Researcher: A loop methionine sits among the largely strand-borne residues of this site. The target is a DUF995 domain-containing protein from Pseudomonadota, and the binder is a nanobody, numbered sequentially and not by an antibody scheme.

Target: MKLNVCAARWSFAVATLAVAFNTTAADKGWLKLRGTALTQAFTNQDFGDGVHFAYQFLERGDLRGTDMGRPTQGYWRVAGSELCWRWTKSRDPEACYEVRQQGASIRLFLDGQEVLTGKLTPLSPKPMEVTR

Starting nanobody: ELQLVESGGGLVQAGGSLTVSCAASGRTSSVISMAWSRQAPGKERELVAGIFPLGSTNYADTVKGRFTISRDNAKNTLYLQMNSLKPEDTAMYYCAASRGMFATRDEDFAYWGQGTQVTVSG

Computed backbone of the complex, before any changes:
């Protein structure tokens, strides 16, 4: 294998990989979720930051969890390109957020501004168990 | 833009009570978390109390049980009820707001009022 021929062949192979590159590396950013993708991303998932909150999005639209260490509950739904929820003990109306995802990481936006960040973790499908 | 204006500061005797208020105006729909911070002469500013979107609250240990933060969303007004005041509570009290749901440090707040002075004598 000669260096000049390998350099030319590697340059061609790099150009071929650059064609295969055309979208995958550029798609490492955040993906805006909507519709069915948004429903599927959140259904039976825990959304939390490990410190302040953990919200569990149940299949039939129930929302449960903890907020600053206190139990909370409410309802969620998807409206077009937005994730909407309402808390049963809050006087605030239903709030709707744009959602962006990168892997397990989620960012919520209100009026184009990020208002919440956390991660999705699957809920256990098994019966209750005692943790040690 | 968003404006925060504190009021209700003043001189009060030790053991007394005082309520300070913060009126938010302008782009109030962008405000999610709010807090009271204070700065005593010669000291660093410290968060005193925070209130989060679901009404949960957090307090500095030095004021727990004596101070109560509350928010009236219909009036866009934040309150701090201060009871059993001590001379060490003497400070400039600042209202702060963030677009984030869980702002817990001074650096998490993008919007600040100009402050209201609370002076506790005795």
């Amino acid at each position: 294998m000669k260096l000049n021929v390998c350099a030319a062949r590697w340059s061609f192979a790099v150009a071929t990989l650059a064609v295969a590159f055309n979208t995958t590396a550029a798609d490492k950013g955040w993906l805006k979720l909507r519709g069915t993708a948004l429903t599927q991303a959140f259904t039976n998932q825990d959304f939390g930051d490990g410190v302040h909150f953990a919200y569990q999005f149940l299949e039939r639209g129930d929302l449960r969890g903890t907020d600053m260490g206190r139990p909370t509950q409410g309802y969620w739904r998807v409206a077009g390109s937005e994730l909407c929820w309402r808390w049963t003990k809050s006087r605030d109306p239903e709030a709707c957020y744009e959602v962006r995802q990168q892997g397990a990481s989620i960012r919520l936006f209100l009026d184009g501004q990020e208002v919440l960040t956390g991660k999705l973790t699957p809920l256990s499908p098994k019966p209750m168990e005692v943790t040690r | 833009e968003l404006q925060l204006v504190e009021s209700g500061g003043g001189l009060v005797q030790a053991g007394g009570s005082l309520t300070v208020s913060c009126a938010a105006s302008g782009r109030t729909s962008s405000v999610i978390s709010m807090a009271w911070s204070r700065q005593a002469p010669g000291k660093e500013r410290e968060l005193v109390a925070g209130i989060f979107p679901l009404g949960s609250t957090n307090y500095a240990d030095t004021v727990k049980g004596r101070f109560t933060i509350s928010r009236d969303n219909a009036k866009n007004t934040l309150y701090l009820q201060m009871n059993s005041l001590k001379p060490e509570d003497t400070a400039m009290y600042y209202c702060a707001a963030s677009r984030g749901m869980f702002a817990t440090r001074d650096e998490d707040f993008a919007y600040w009022g100009q402050g209201t002075q609370v002076t506790v004598s005795g």

How do they meet?

Modeller: Everything said here about structures and binding outcomes comes from computational prediction, not measurement. That methionine, the target's Met68, touches binder Phe52 and Ser56 in CDR2 and Phe102 in CDR3. Binder Met101 lies against the target's Tyr97, Val115 and Leu116, and its backbone hydrogen-bonds to that of Val115. Each variant is compared with the working design, the best so far.

Researcher: In the binder's CDR3, Arg99 touches and hydrogen-bonds to target Gln113. What does mutating arginine 99 to glutamate do?

Modeller: Predicted affinity decreases, and the starting design stays. The variant cannot be placed reliably on the target. Glutamate may lose the hydrogen bond, and its negative charge may be unwelcome near target Glu114.

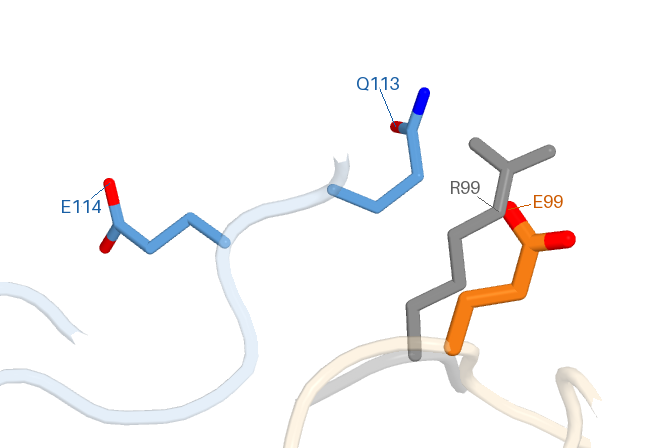
Arginine 99 to glutamate, overlaid on the earlier pose, with the old side chain gray, the new one orange, and target Gln113 and Glu114 blue. Each close-up shows one of several predicted models, with close polar atoms joined by dashes; the description keeps to bonds found in a majority of the models.

Researcher: Ser29 in CDR1 only grazes target Leu110 and Asp111. How does serine 29 to arginine fare?

Modeller: The modelled interface improves, and this becomes the working design. Arg29 forms a salt bridge with Asp111, so the longer, positive side chain probably helps by reaching a charge that serine left unpaired.

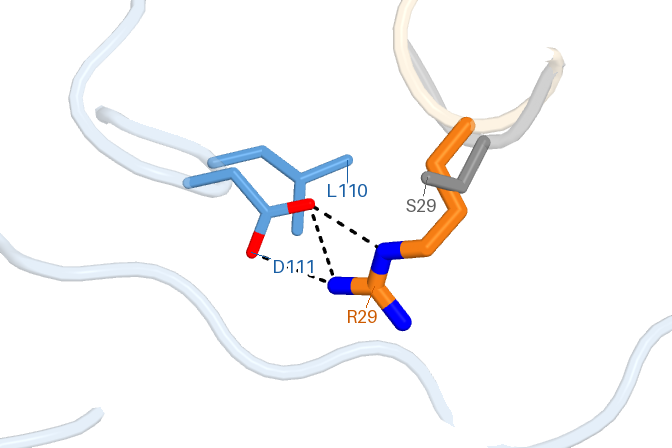
Serine 29 to arginine beside target Leu110 and Asp111, with the old binder overlaid on the new pose.

Researcher: What about threonine 104 to asparagine? This CDR3 threonine brushes target His52.

Modeller: The modelled interaction gets much weaker, so Thr104 stays. No dependable binding arrangement emerges. Such a light contact hardly explains the loss, though the branched threonine might help shape the loop.

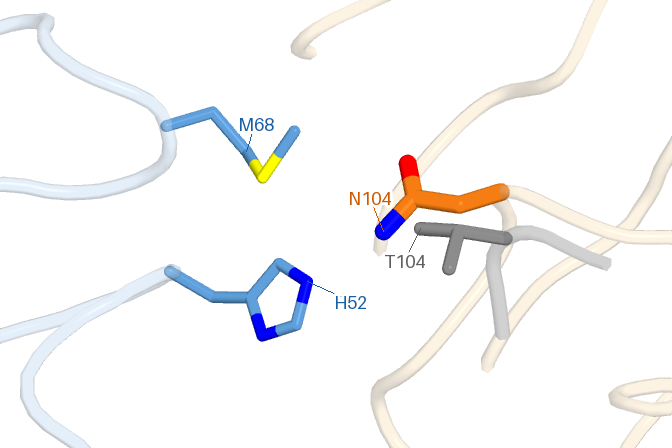
Threonine 104 to asparagine, overlaid on the earlier pose, with target His52 and Met68.

Researcher: Gly100, also in CDR3, has only a faint contact with target Val115. What comes of glycine 100 to lysine?

Modeller: Predicted affinity increases, and Lys100 joins Arg29 in the working design. The lysine makes a salt bridge with target Glu114, which suggests a benefit from pairing another of the site's acidic residues.

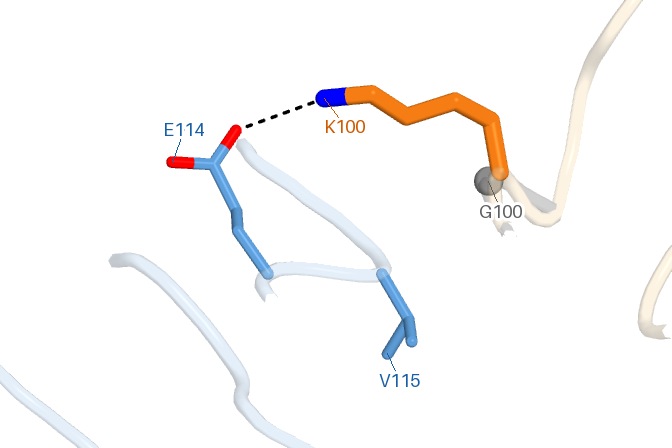
Glycine 100 to lysine, with target Glu114 and Val115.

Researcher: And isoleucine 32 to glutamine in CDR1, where the isoleucine scarcely reaches target Leu110 and Val115?

Modeller: The modelled interaction gets stronger, so the mutation is carried forward. Gln32 rests against Val115. It gains no evident hydrogen bond to the target, so its longer, more flexible side chain may simply fit better.

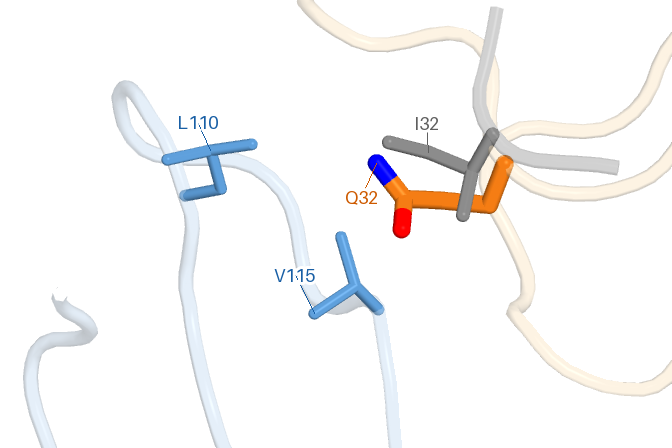
Isoleucine 32 to glutamine, with target Leu110 and Val115.

Researcher: Binder Arg99 still has its contact and hydrogen bond with target Gln113. What happens with arginine 99 to phenylalanine?

Modeller: The modelled interface deteriorates sharply, and the working design is unchanged. There is no trustworthy placement from which to read contacts. A bulky ring with no polar groups may be a poor neighbour for the glutamine.

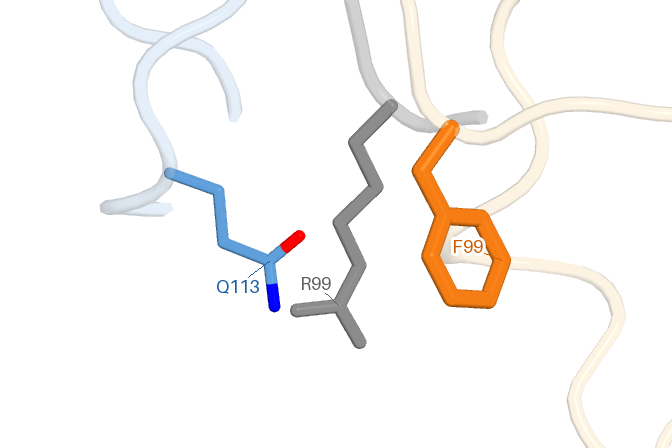
Arginine 99 to phenylalanine, with target Gln113.

Researcher: From the same contacts with target Gln113, how does arginine 99 to histidine compare?

Modeller: Predicted affinity increases, and His99 enters the working design. It lies against Gln113 without the hydrogen bond, and binder Ser30 now touches Gln113 too. Meanwhile, binder Lys100 loses its salt bridge to Glu114, and binder Ser56 loses a hydrogen bond to the backbone of target Asp67. The contacts alone don't explain the gain. A compact, polar, mostly neutral ring may suit this spot better than arginine, glutamate or phenylalanine.

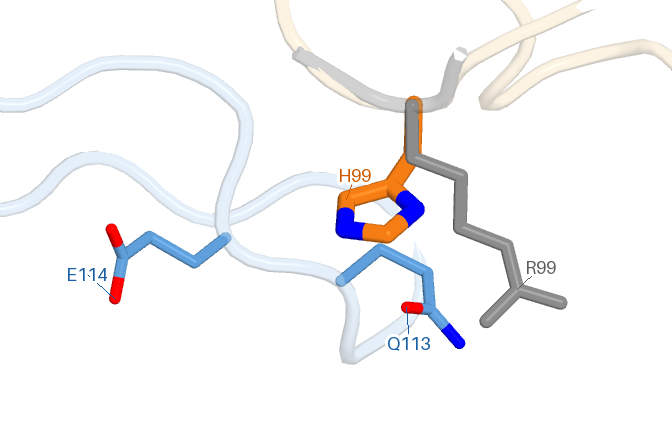
Arginine 99 to histidine, with target Gln113 and Glu114.

Researcher: In CDR2, Leu54 nestles against target Asp67, Thr72 and Trp87. What is the effect of leucine 54 to valine?

Modeller: A large decrease in predicted affinity, so leucine stays. Val54 still touches Asp67 and Trp87, and its backbone hydrogen-bonds to target Arg70, but the Thr72 contact is gone. Valine is shorter and branches closer to the backbone, so it probably fills the space less well.

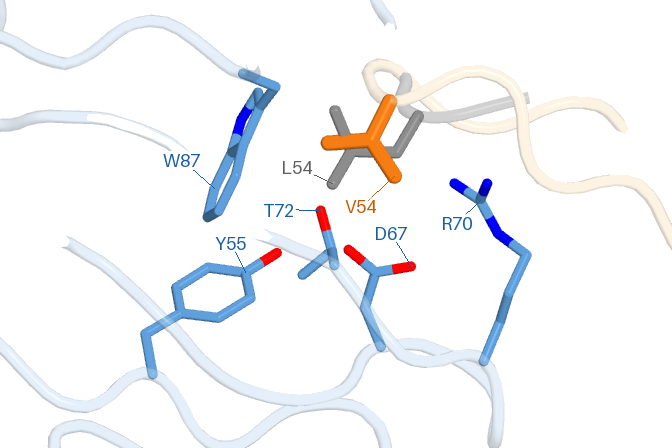
Leucine 54 to valine, with target Tyr55, Asp67, Arg70, Thr72 and Trp87.

Researcher: With those same neighbours around the leucine, what about leucine 54 to proline?

Modeller: The modelled interaction gets weaker, and the variant is set aside. Pro54 touches only Trp87, although the backbone of binder Thr57 gains a hydrogen bond to target Arg70. Lost reach is again a plausible cause, and proline also constrains the backbone.

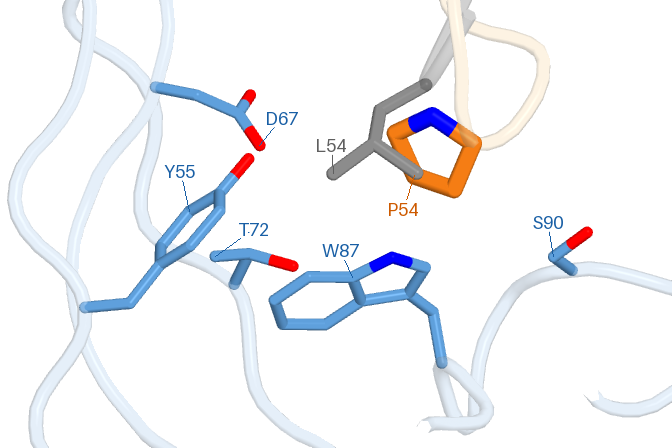
Leucine 54 to proline, with target Tyr55, Asp67, Thr72, Trp87 and Ser90.

Researcher: Phe102 in CDR3 sits among target His52, Phe53, Asp67, Met68 and Leu116. How does phenylalanine 102 to isoleucine do?

Modeller: The modelled interface deteriorates, so Phe102 is retained. Isoleucine keeps only His52 and Phe53, and binder Ser30 loses touch with target Gln113. The broad aromatic ring seems to span this largely hydrophobic patch in a way the smaller side chain cannot.

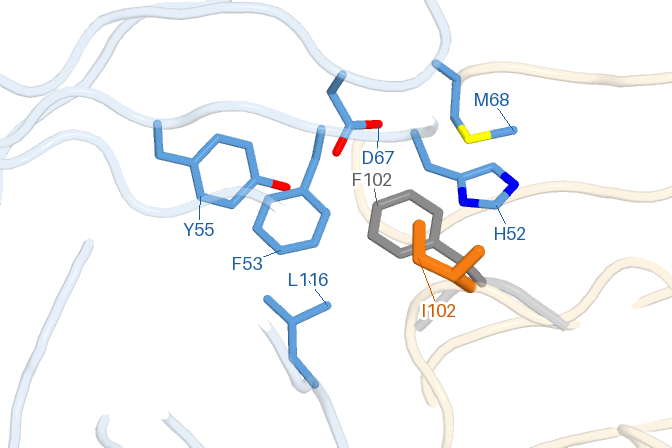
Phenylalanine 102 to isoleucine, with target His52, Phe53, Tyr55, Asp67, Met68 and Leu116.

Researcher: Back at binder Leu54, against target Asp67, Thr72 and Trp87, what does leucine 54 to isoleucine give?

Modeller: Predicted affinity decreases, and leucine remains. Ile54 touches the same residues, while binder Ser56 gains a hydrogen bond to Asp67 and Ser30 loses its contact with target Gln113. Those changes give no clear explanation. Since the side chains are isomers, shape probably matters here as well as size.

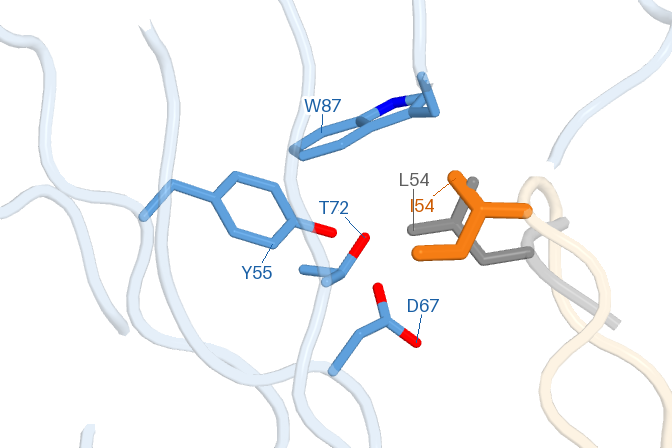
Leucine 54 to isoleucine, with target Tyr55, Asp67, Thr72 and Trp87.

Researcher: Binder Arg29 lies along target Asp111 and forms a salt bridge with it. What about arginine 29 to lysine?

Modeller: Predicted affinity is about the same, and the working design keeps arginine. Lys29 touches Asp111 without the salt bridge, but binder Arg27 forms one with that aspartate, which may compensate.

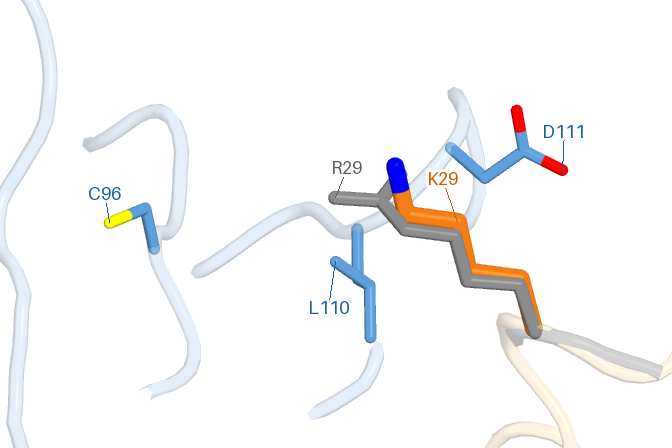
Arginine 29 to lysine, with target Cys96, Leu110 and Asp111.

Researcher: And arginine 29 to isoleucine, starting from that same pairing with target Asp111?

Modeller: The modelled interaction holds roughly steady, so Arg29 again stays. Ile29 touches Asp111 but cannot form a salt bridge, and Asn73 in the binder's framework loses a hydrogen bond to target Asp92. This tempers the charge explanation: the earlier gain over serine may owe as much to a larger side chain reaching Asp111.

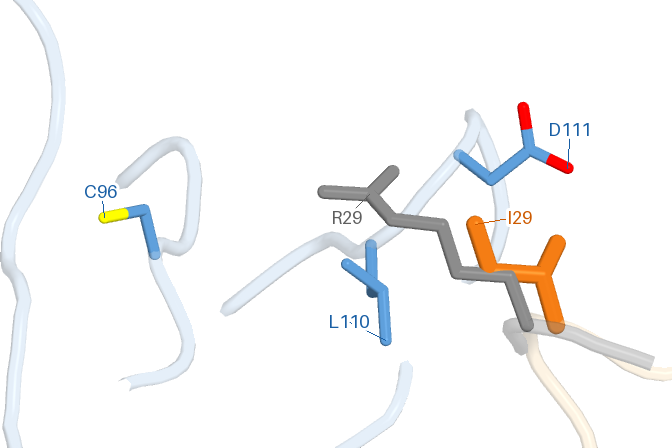
Arginine 29 to isoleucine, with target Cys96, Leu110 and Asp111.

Researcher: Arg105 in CDR3 has no consistent contact with the target. What follows from arginine 105 to glutamate?

Modeller: Predicted affinity decreases steeply, and the mutation is dropped. The variant has no reliable docked position, and direct contacts cannot explain why. Reversing the charge might disturb CDR3, where acidic residues immediately follow, or make the binder too negative for this site.

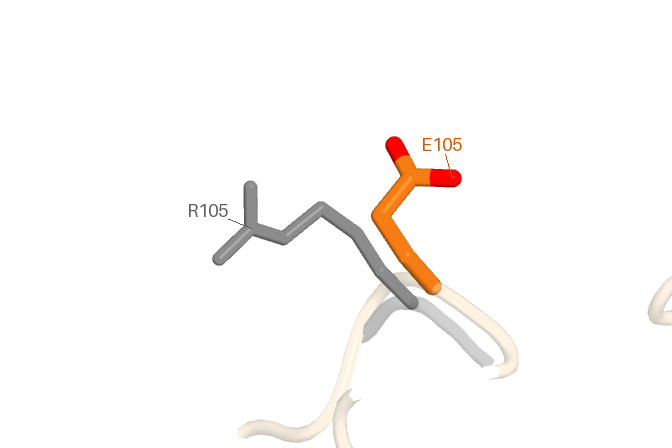
Arginine 105 to glutamate, overlaid on the earlier pose, with no target residue close enough to be drawn.

Researcher: Phe52 in CDR2 leans on target Met68. How does phenylalanine 52 to tryptophan fare?

Modeller: The modelled interface deteriorates greatly, so Phe52 stays. The variant's position on the target is uncertain. The larger indole may not fit where the phenyl ring meets the methionine.

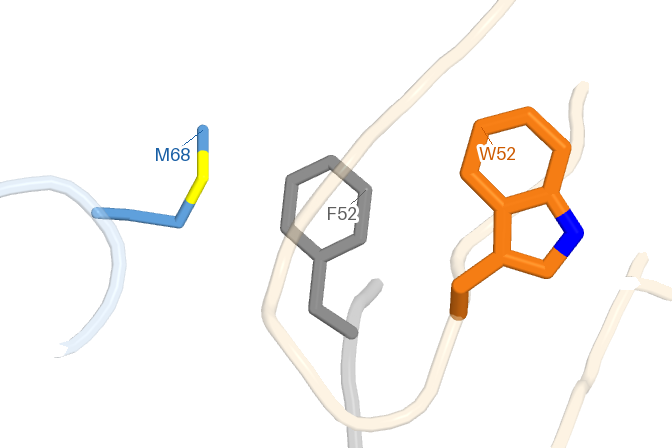
Phenylalanine 52 to tryptophan, with target Met68.

Researcher: Which design comes out best overall?

Modeller: The one combining serine 29 to arginine, isoleucine 32 to glutamine, arginine 99 to histidine and glycine 100 to lysine. Its predicted affinity is far higher than that of the start, and its interface is modelled with confidence.

Its sequence: ELQLVESGGGLVQAGGSLTVSCAASGRTRSVQSMAWSRQAPGKERELVAGIFPLGSTNYADTVKGRFTISRDNAKNTLYLQMNSLKPEDTAMYYCAASHKMFATRDEDFAYWGQGTQVTVSG

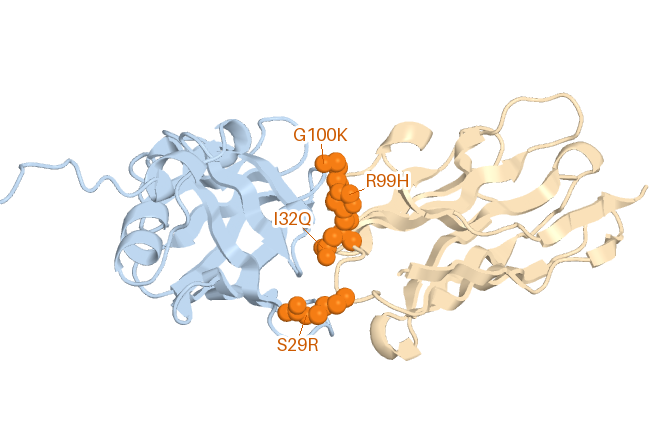
The whole final complex, with the target pale blue, the binder pale orange and the side chains that differ from the start as orange spheres.

Researcher: So what does this target want from a binder?

Modeller: The predictions favor a closely fitted hydrophobic centre. That means binder Phe52 on target Met68, Phe102 spanning the patch around target Phe53, Met68 and Leu116, and Leu54 against target Asp67, Thr72 and Trp87. Binder Met101 adds side-chain contact and a backbone hydrogen bond at target Val115, though no variant tests it.

Around that centre, they favor binder Gln32 against Val115 and His99 against target Gln113. At binder position 29, arginine, lysine and isoleucine serve about equally beside target Asp111. Lysine is preferred to glycine at binder position 100, although its salt bridge does not persist in the best design.

They disfavor shortening or reshaping binder Leu54, enlarging Phe52, trading the ring of Phe102 for isoleucine, and putting glutamate or phenylalanine at position 99. They also favor keeping binder Thr104 and Arg105, where asparagine and glutamate respectively cost much predicted affinity even though the original residues make little or no direct contact.